Binder edits against a PadR-family protein

The target was the transcription regulator PadR N-terminal domain-containing protein from Bacillota.

Target sequence: MKRSWEIFFENKRRVCFLIPLIILGLLKQNPGSYGYELLALMDLRYYKYIVNYTKGSFYYHLQQMEEKGLINKIEPIAVKNTHEAHHYVMTELGEKEFEKLMHKYGTKTDYVKLSFFGAMLFVEEYPSEKFEEIVKEQLTETKNRINLLEQSLKTEQELPTYFRKMLENSRSHHIVNLEWFEEMLTNEEINES

Starting minibinder: MIDLEELGKKTVKEQIKILEEELKEVSDDPDNEEYRHALEFLIRNLKENPEPAYAAQTAKLLN

Predicted structure:
């Protein structure tokens, strides 16, 4: 039996729970799609950069959503030569769930966790000259990421508006971090002499 | 078999062409029916909803 704090932490991992919203959204766009078609769309549209999923977790959620009545299977023998694959439609309950999930995930604030914070936790246990080198490397990587984002935003004329806005947000986060790393390198508080 | 990561580095027009060429190469064997259906679905989807051709190399930049 899971302890209450284990359940609490599982509920805080919201990225893993985006799969039902995505399935409902894709079925809204593509009624009657097969499960493998929805998965292929997720792969082709690179949703792996927004949500973590595997083939197994995708089909687990698909099955759970059918059991909850959010989506319905279409009869598997409609076409004999389709290998009995199942395709799905969203139900009226599924439509209500889509609206609920849009609001739930659209109004939540997520934690920002940088891998660099792990290094910062132990900065006092690490030689200051070596840590300065780490910050310089991080600064370079952050600048490179900003340059790539700026290049994409400048040259990709047919980006959907919503995706352009997501990229602009990503760029802004990196700029905040860039300023932070620059401040670390120019701070006179590195006084090992 | 189509490599979706490499496909995503192409423009939508190139993606459609690659998928259409693959569809022509797939035999009529019943064992390939799901694969043919997936190719036809992807081609149709890209023509009607041309997301995310520009997102392939760009999506990696979302963090």
């Amino acid at each position: 039996m899971k302890r209450s704090w284990e359940i609490f932490f599982e509920n805080k991992r919201r990225v893993c729970f985006l799969i039902p919203l995505i399935i409902l959204g894709l079925l809204k766009q593509n009624p009657g799609s097969y499960g493998y078609e929805l998965l292929a769309l997720m792969d082709l549209r690179y949703y792996k950069y927004i949500v973590n999923y595997t083939k197994g977790s995708f089909y687990y959620h698909l099955q759970q959503m059918e059991e909850k009545g959010l989506i319905n299977k279409i009869e598997p023998i409609a076409v004999k030569n389709t290998h009995e694959a199942h395709h799905y439609v969203m139900t009226e309950l599924g439509e209500k769930e889509f609206e609920k999930l849009m609001h739930k995930y659209g109004t939540k604030t997520d934690y920002v966790k940088l891998s660099f914070f792990g290094a910062m936790l132990f900065v006092e246990e690490y030689p200051s000259e070596k840590f300065e080198e780490i910050v310089k490397e991080q600064l370079t990587e952050t600048k490179n990421r900003i340059n790539l984002l700026e290049q994409s935003l400048k040259t990709e004329q047919e980006l959907p508006t919503y995706f352009r806005k997501m990229l602009e947000n990503s760029r802004s986060h990196h700029i905040v971090n860039l300023e932070w790393f620059e401040e670390m390198l120019t701070n006179e508080e590195i006084n090992e002499s | 078999m189509i490599d979706l990561e490499e496909l995503g580095k192409k423009t939508v027009k190139e993606q459609i062409k690659i998928l259409e060429e693959e569809l022509k190469e797939v035999s009529d064997d019943p064992d390939n029916e799901e694969y043919r259906h997936a190719l036809e679905f992807l081609i149709r989807n890209l023509k009607e909803n041309p997301e995310p051709a520009y997102a392939a190399q760009t999506a990696k930049l979302l963090n």

All structures and effects on binding described here were computed, not measured, and may be mistaken.

1. The binder edit L4V left computed binding about the same. In the binder's first helix, L4 had rested against target D43. The mutant could not be placed on the target with confidence, so the role of the shorter valine remained unknown. The starting design stayed the running best.

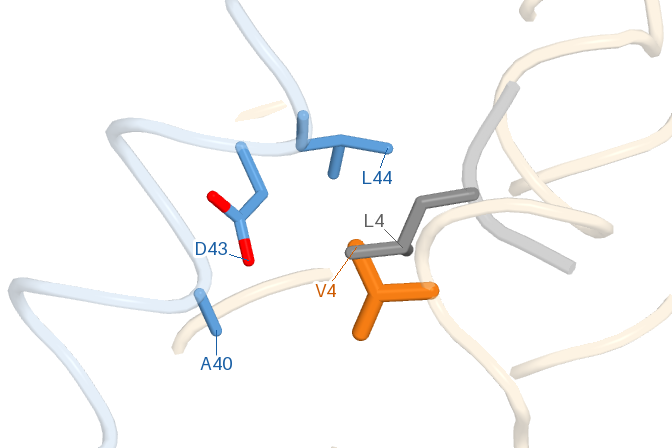
The L4V edit near target A40, D43 and L44, with the old side chain gray, the new one orange and target residues blue. The close-ups each come from a single predicted structure, whose polar contacts are dashed; only those that persist from model to model count as bonds in the text.

2. L7E and E51Q together made no appreciable difference in silico. L7, in the first helix, had touched target L44, and E51, in the fourth, had hydrogen-bonded to target Y162. Neither replacement held a steady contact, although binder H37 and P52 picked up target Y36 and P160. The old contacts may have been dispensable, or the new ones may have compensated. Neither edit was kept.

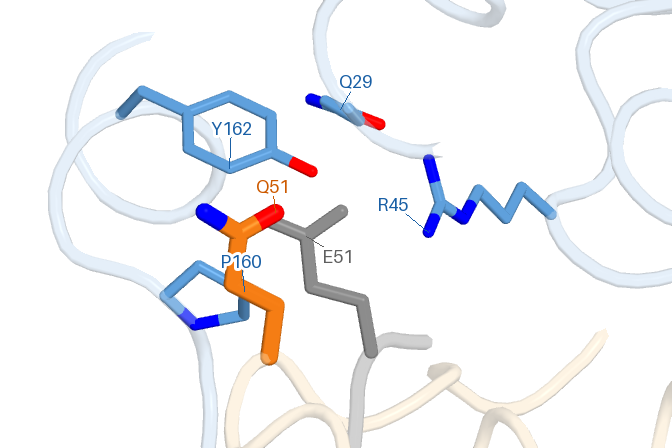
The E51Q edit with target Q29, R45, P160 and Y162.

3. With A59V, predicted binding held level. This fourth-helix alanine had lain against target Y46 and Y49, whereas the branched valine reached I50 and F163. One set of nonpolar contacts appeared to have been traded for another of similar value, and alanine was retained.

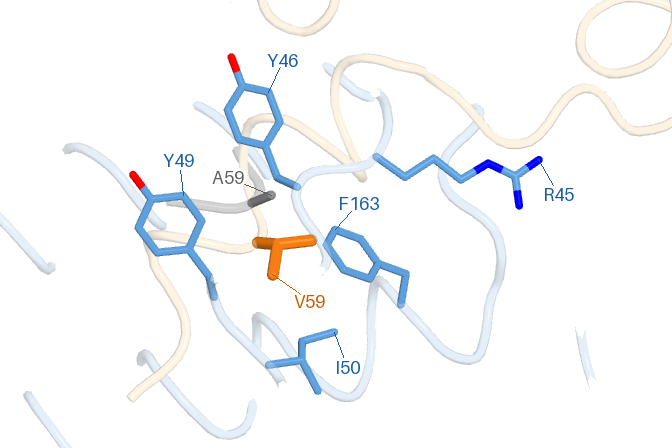
The A59V edit with target R45, Y46, Y49, I50 and F163.

4. The mutant carrying Q15H and A56G performed much like the running best in silico. Position 15, in the second helix, only grazed the target as either residue. In the fourth helix, glycine gave up the methyl group that had met target Y46, a contact that seemed to matter little. Both edits were dropped.

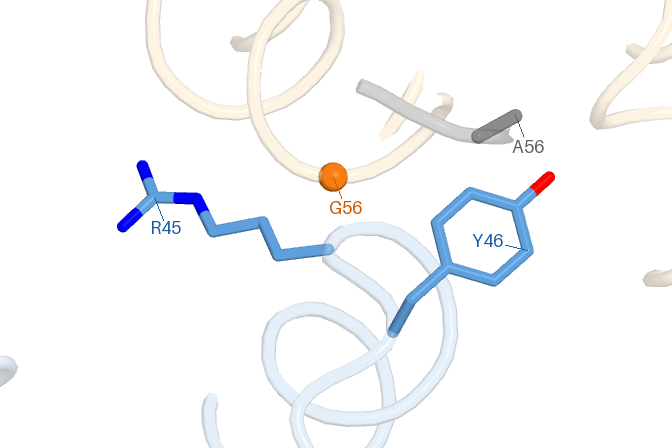
The A56G edit near target R45 and Y46, with the old binder superimposed on the new pose.

5. Combining A38R with F41W produced a predicted loss. In the third helix, A38 had sat against target Y36, and F41 against N30, E37 and L41. Both replacements were bulkier and may have crowded this face, but the mutant's pose was too uncertain to show it, and neither edit was tested alone. The pair was discarded.

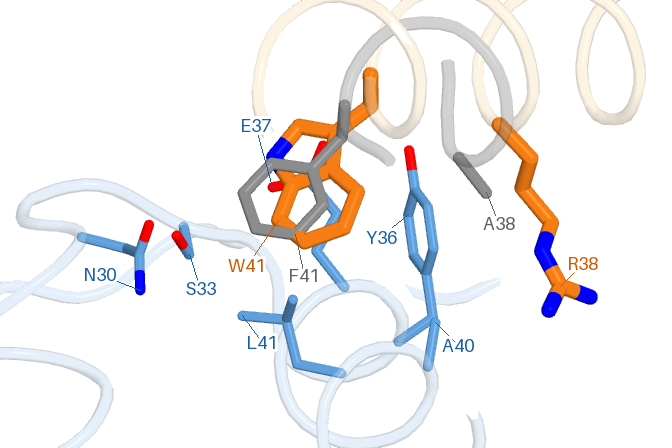
The F41W and A38R edits with target N30, S33, Y36, E37, A40 and L41.

6. Computed binding went up sharply with Y54K. The tyrosine, in the fourth helix, had leaned on E156 and L159 in a target loop. Lysine instead formed a salt bridge with E158 of that loop, and binder E5 gained another with target K48. A flexible, positive side chain plausibly suited the loop's glutamates better than an aromatic ring did. This mutant became the running best.

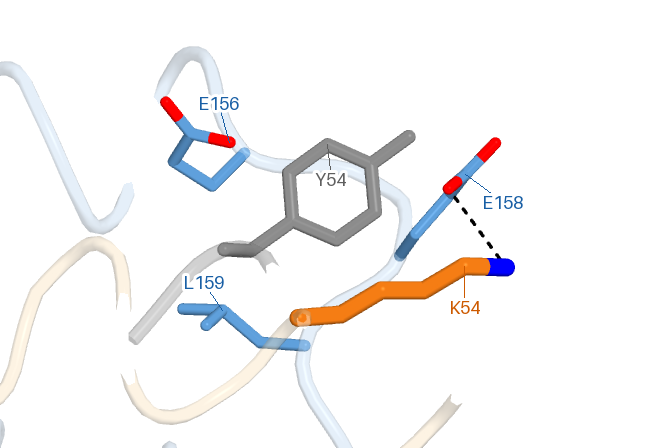
The Y54K edit with target E156, E158 and L159.

7. A55E underperformed the running best in silico. The alanine, next along the same helix, had fitted against target P160 and F163. Glutamate kept both contacts and added a hydrogen bond to Y162, while binder E5 came close to the like-charged target D43. The extra hydrogen bond perhaps failed to repay the cost of putting a larger, charged group on a nonpolar patch. Alanine stayed.

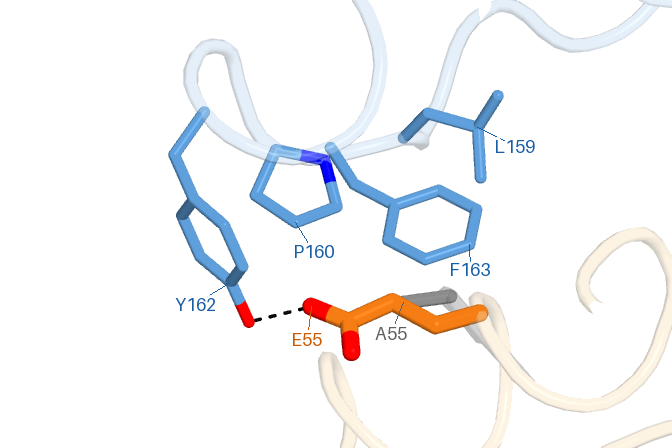
The A55E edit with target L159, P160, Y162 and F163.

8. T58Y brought a predicted gain. In the running best, this fourth-helix threonine had touched only target L167. Tyrosine kept that contact, extended across S152, E156 and L159, and hydrogen-bonded to E156. Its ring probably covered nonpolar surface that threonine could not reach, while its hydroxyl found a polar partner. The edit was carried forward with Y54K.

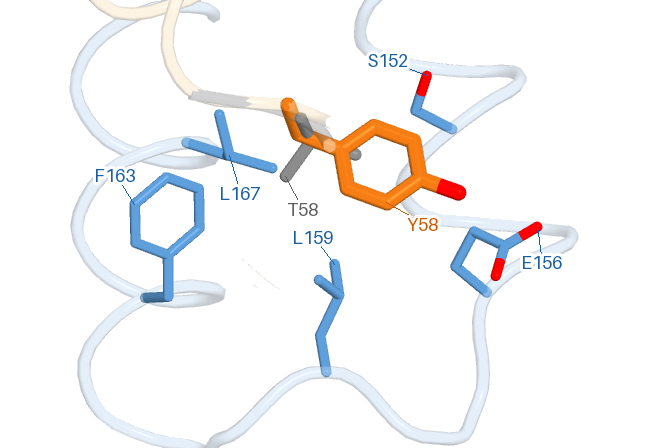
The T58Y edit with target S152, E156, L159, F163 and L167.

9. P52W had a neutral effect on computed binding. Proline and tryptophan both lay against target R45, so the large ring found no new partner from this fourth-helix position. Elsewhere, binder K54 gained a salt bridge to target E156 and binder N63 lost a backbone hydrogen bond to target S170. The running best was unchanged.

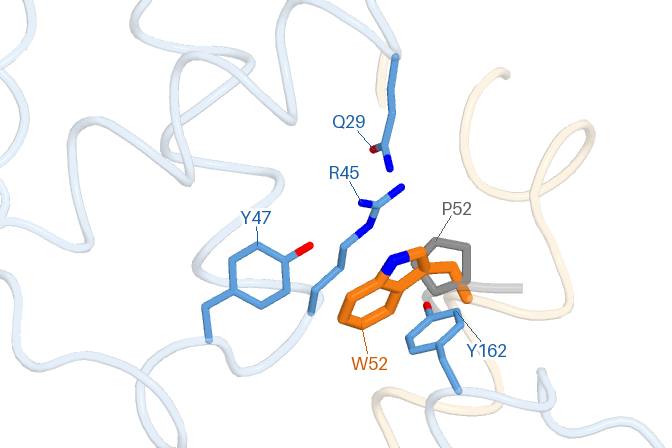
The P52W edit with target Q29, R45, Y47 and Y162.

10. Predicted binding was essentially unmoved by H37Q. The third-helix histidine had touched target Y34 and hydrogen-bonded to E37, whereas glutamine hydrogen-bonded to Y36. The site seemed to accept either polar side chain, and histidine remained.

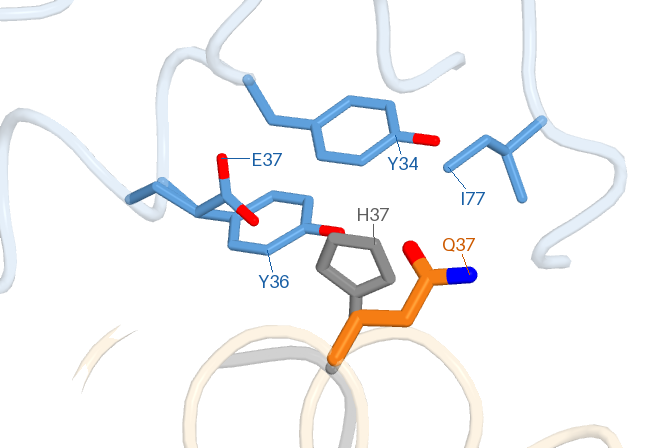
The H37Q edit with target Y34, Y36, E37 and I77.

11. The E51A mutant roughly matched the running best in silico. Alanine touched target P160 just as glutamate had. Together with the earlier mutant containing E51Q, this suggested that the charge at binder position 51 contributed little. The edit was not adopted.

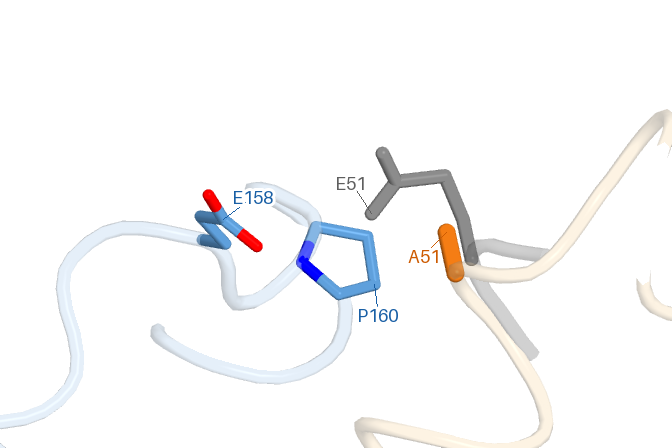
The E51A edit with target E158 and P160.

12. When A38T was paired with P52W, computed binding went up. T38 only brushed target Y36, E37 and A40, where alanine had sat firmly on Y36, and W52 again rested on R45. Binder L42 added contacts with target L41 and L44, and binder Y58 with target F163. Since P52W alone had been neutral, the gain pointed to A38T or to the combination, though threonine's own contacts did not explain it. Both edits entered the running best.

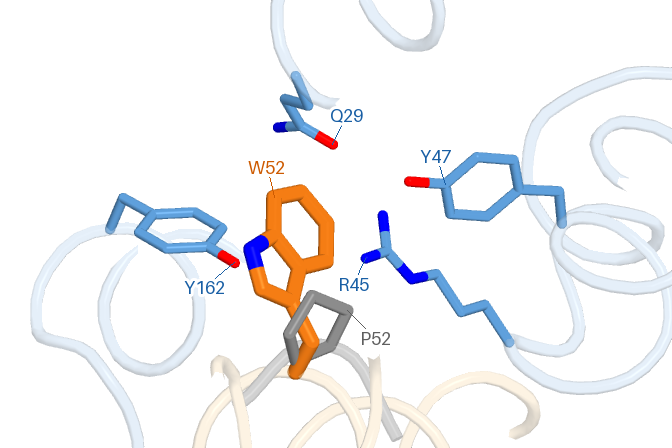
The P52W edit of this pair, with target Q29, R45, Y47 and Y162.

13. L61H with N63E gave a predicted loss. Near the end of the fourth helix, L61 had nestled against target R145, L148 and L149. Histidine kept the leucine contacts and hydrogen-bonded to S152, but lost R145. The terminal E63 retained a backbone hydrogen bond to target H174, added one to S170 and touched Y49. A polar ring may have suited the leucine-lined site poorly, but the added negative charge could also have been responsible. Neither edit was retained.

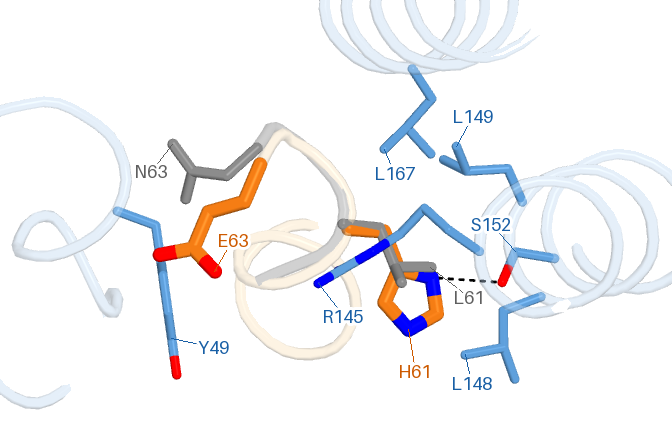
The L61H and N63E edits with target Y49, R145, L148, L149, S152 and L167.

14. L42V sent computed binding steeply down. From the third helix, leucine had reached target A40, L41 and L44. Valine, shorter by a carbon, scarcely met A40 and L44, and binder L7 also lost its contact with target L44. Nonpolar character alone was apparently not enough without the length to fill the site. Leucine was kept.

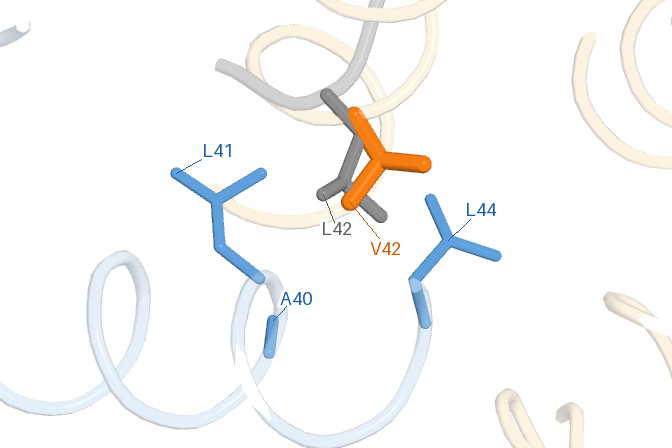
The L42V edit with target A40, L41 and L44.

15. The mutant combining L4V and L62R underperformed by a wide margin in silico. V4 still met target A40 and D43 and added L44. At the end of the fourth helix, L62 had sat among target I50, F163, M166 and L167. Arginine lost F163 and L167 and hydrogen-bonded to the backbone of Y49, while the salt bridge from binder E5 to target K48 disappeared. L4V had been neutral in the starting design, albeit with an uncertain pose, so a charge in this hydrophobic pocket was the likelier cause. Both edits were rejected.

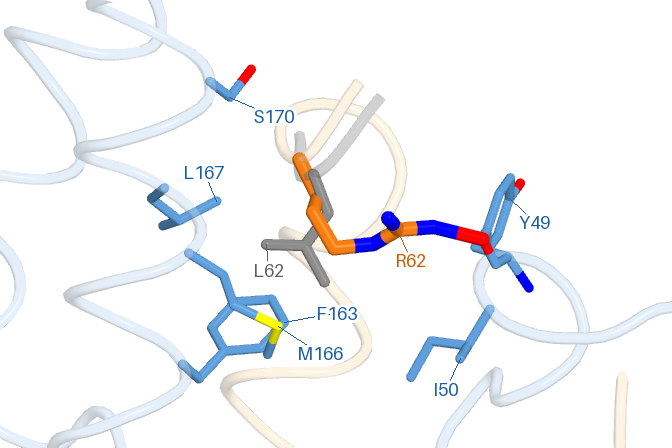
The L62R edit with target Y49, I50, F163, M166, L167 and S170.

16. For A55Y, the outcome was a predicted loss. Tyrosine kept alanine's contacts with target P160 and F163, reached E158 and L159, and hydrogen-bonded to the E158 backbone. However, binder Y58 lost target L159 and L167, and binder L42 lost target L44. As with glutamate, a larger side chain at position 55 made more contacts yet fared worse, suggesting that a small residue let the helix sit better. Alanine was left in place.

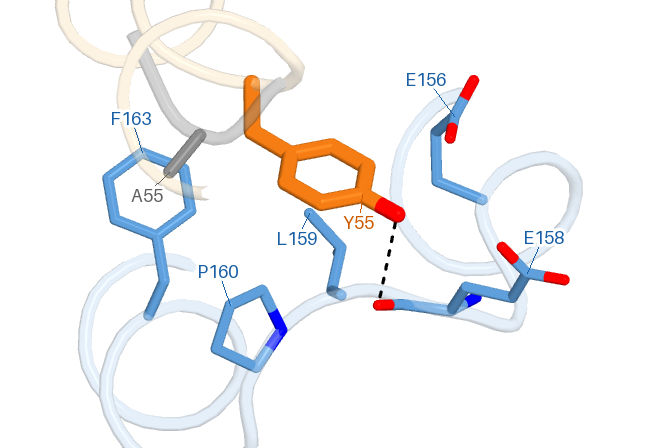
The A55Y edit with target E156, E158, L159, P160 and F163.

The best design overall was mutant 12, carrying A38T, P52W, Y54K and T58Y. It far outperformed the start in silico, and its interface was predicted with confidence.

Final sequence: MIDLEELGKKTVKEQIKILEEELKEVSDDPDNEEYRHTLEFLIRNLKENPEWAKAAQYAKLLN

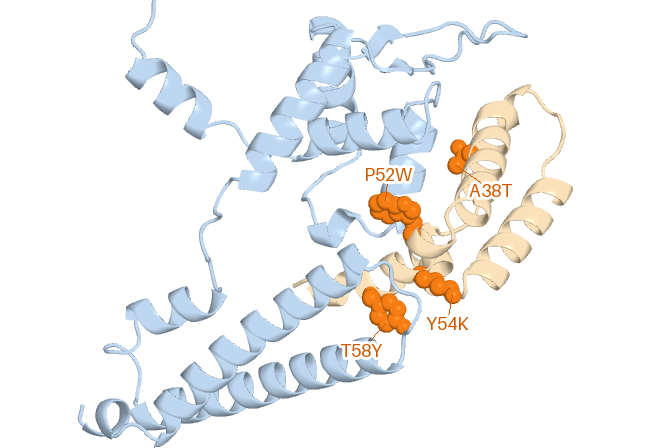
The final complex, with the target pale blue, the binder pale orange and side chains that differ from the start shown as orange spheres.

The predictions favored a binder seated through its third and fourth helices. Leucine at binder position 42 supplied the reach to cover target A40, L41 and L44. L62 occupied the pocket formed by target I50, F163, M166 and L167, and L61 lay on target L148 and L149, although the evidence for these two came from paired edits. Binder F41 and N45 held contacts around target N30 and L41 in both the starting and final designs.

Beside the target loop running from E156 to P160, the predictions favored alanine at binder position 55, a tyrosine at 58 that combined nonpolar contact with a hydrogen bond, and lysine at 54. The lysine gave the largest predicted gain, though it held no steady contact in the final model. Threonine at 38 with tryptophan at 52 was also favored, for unclear reasons, while positions 37, 51 and 59 tolerated the replacements tried. The changes to avoid, on the computed evidence, were shortening L42, enlarging A55, adding bulk at 38 and 41 together, and probably placing polar or charged groups at 61 or 62, even where they made new hydrogen bonds.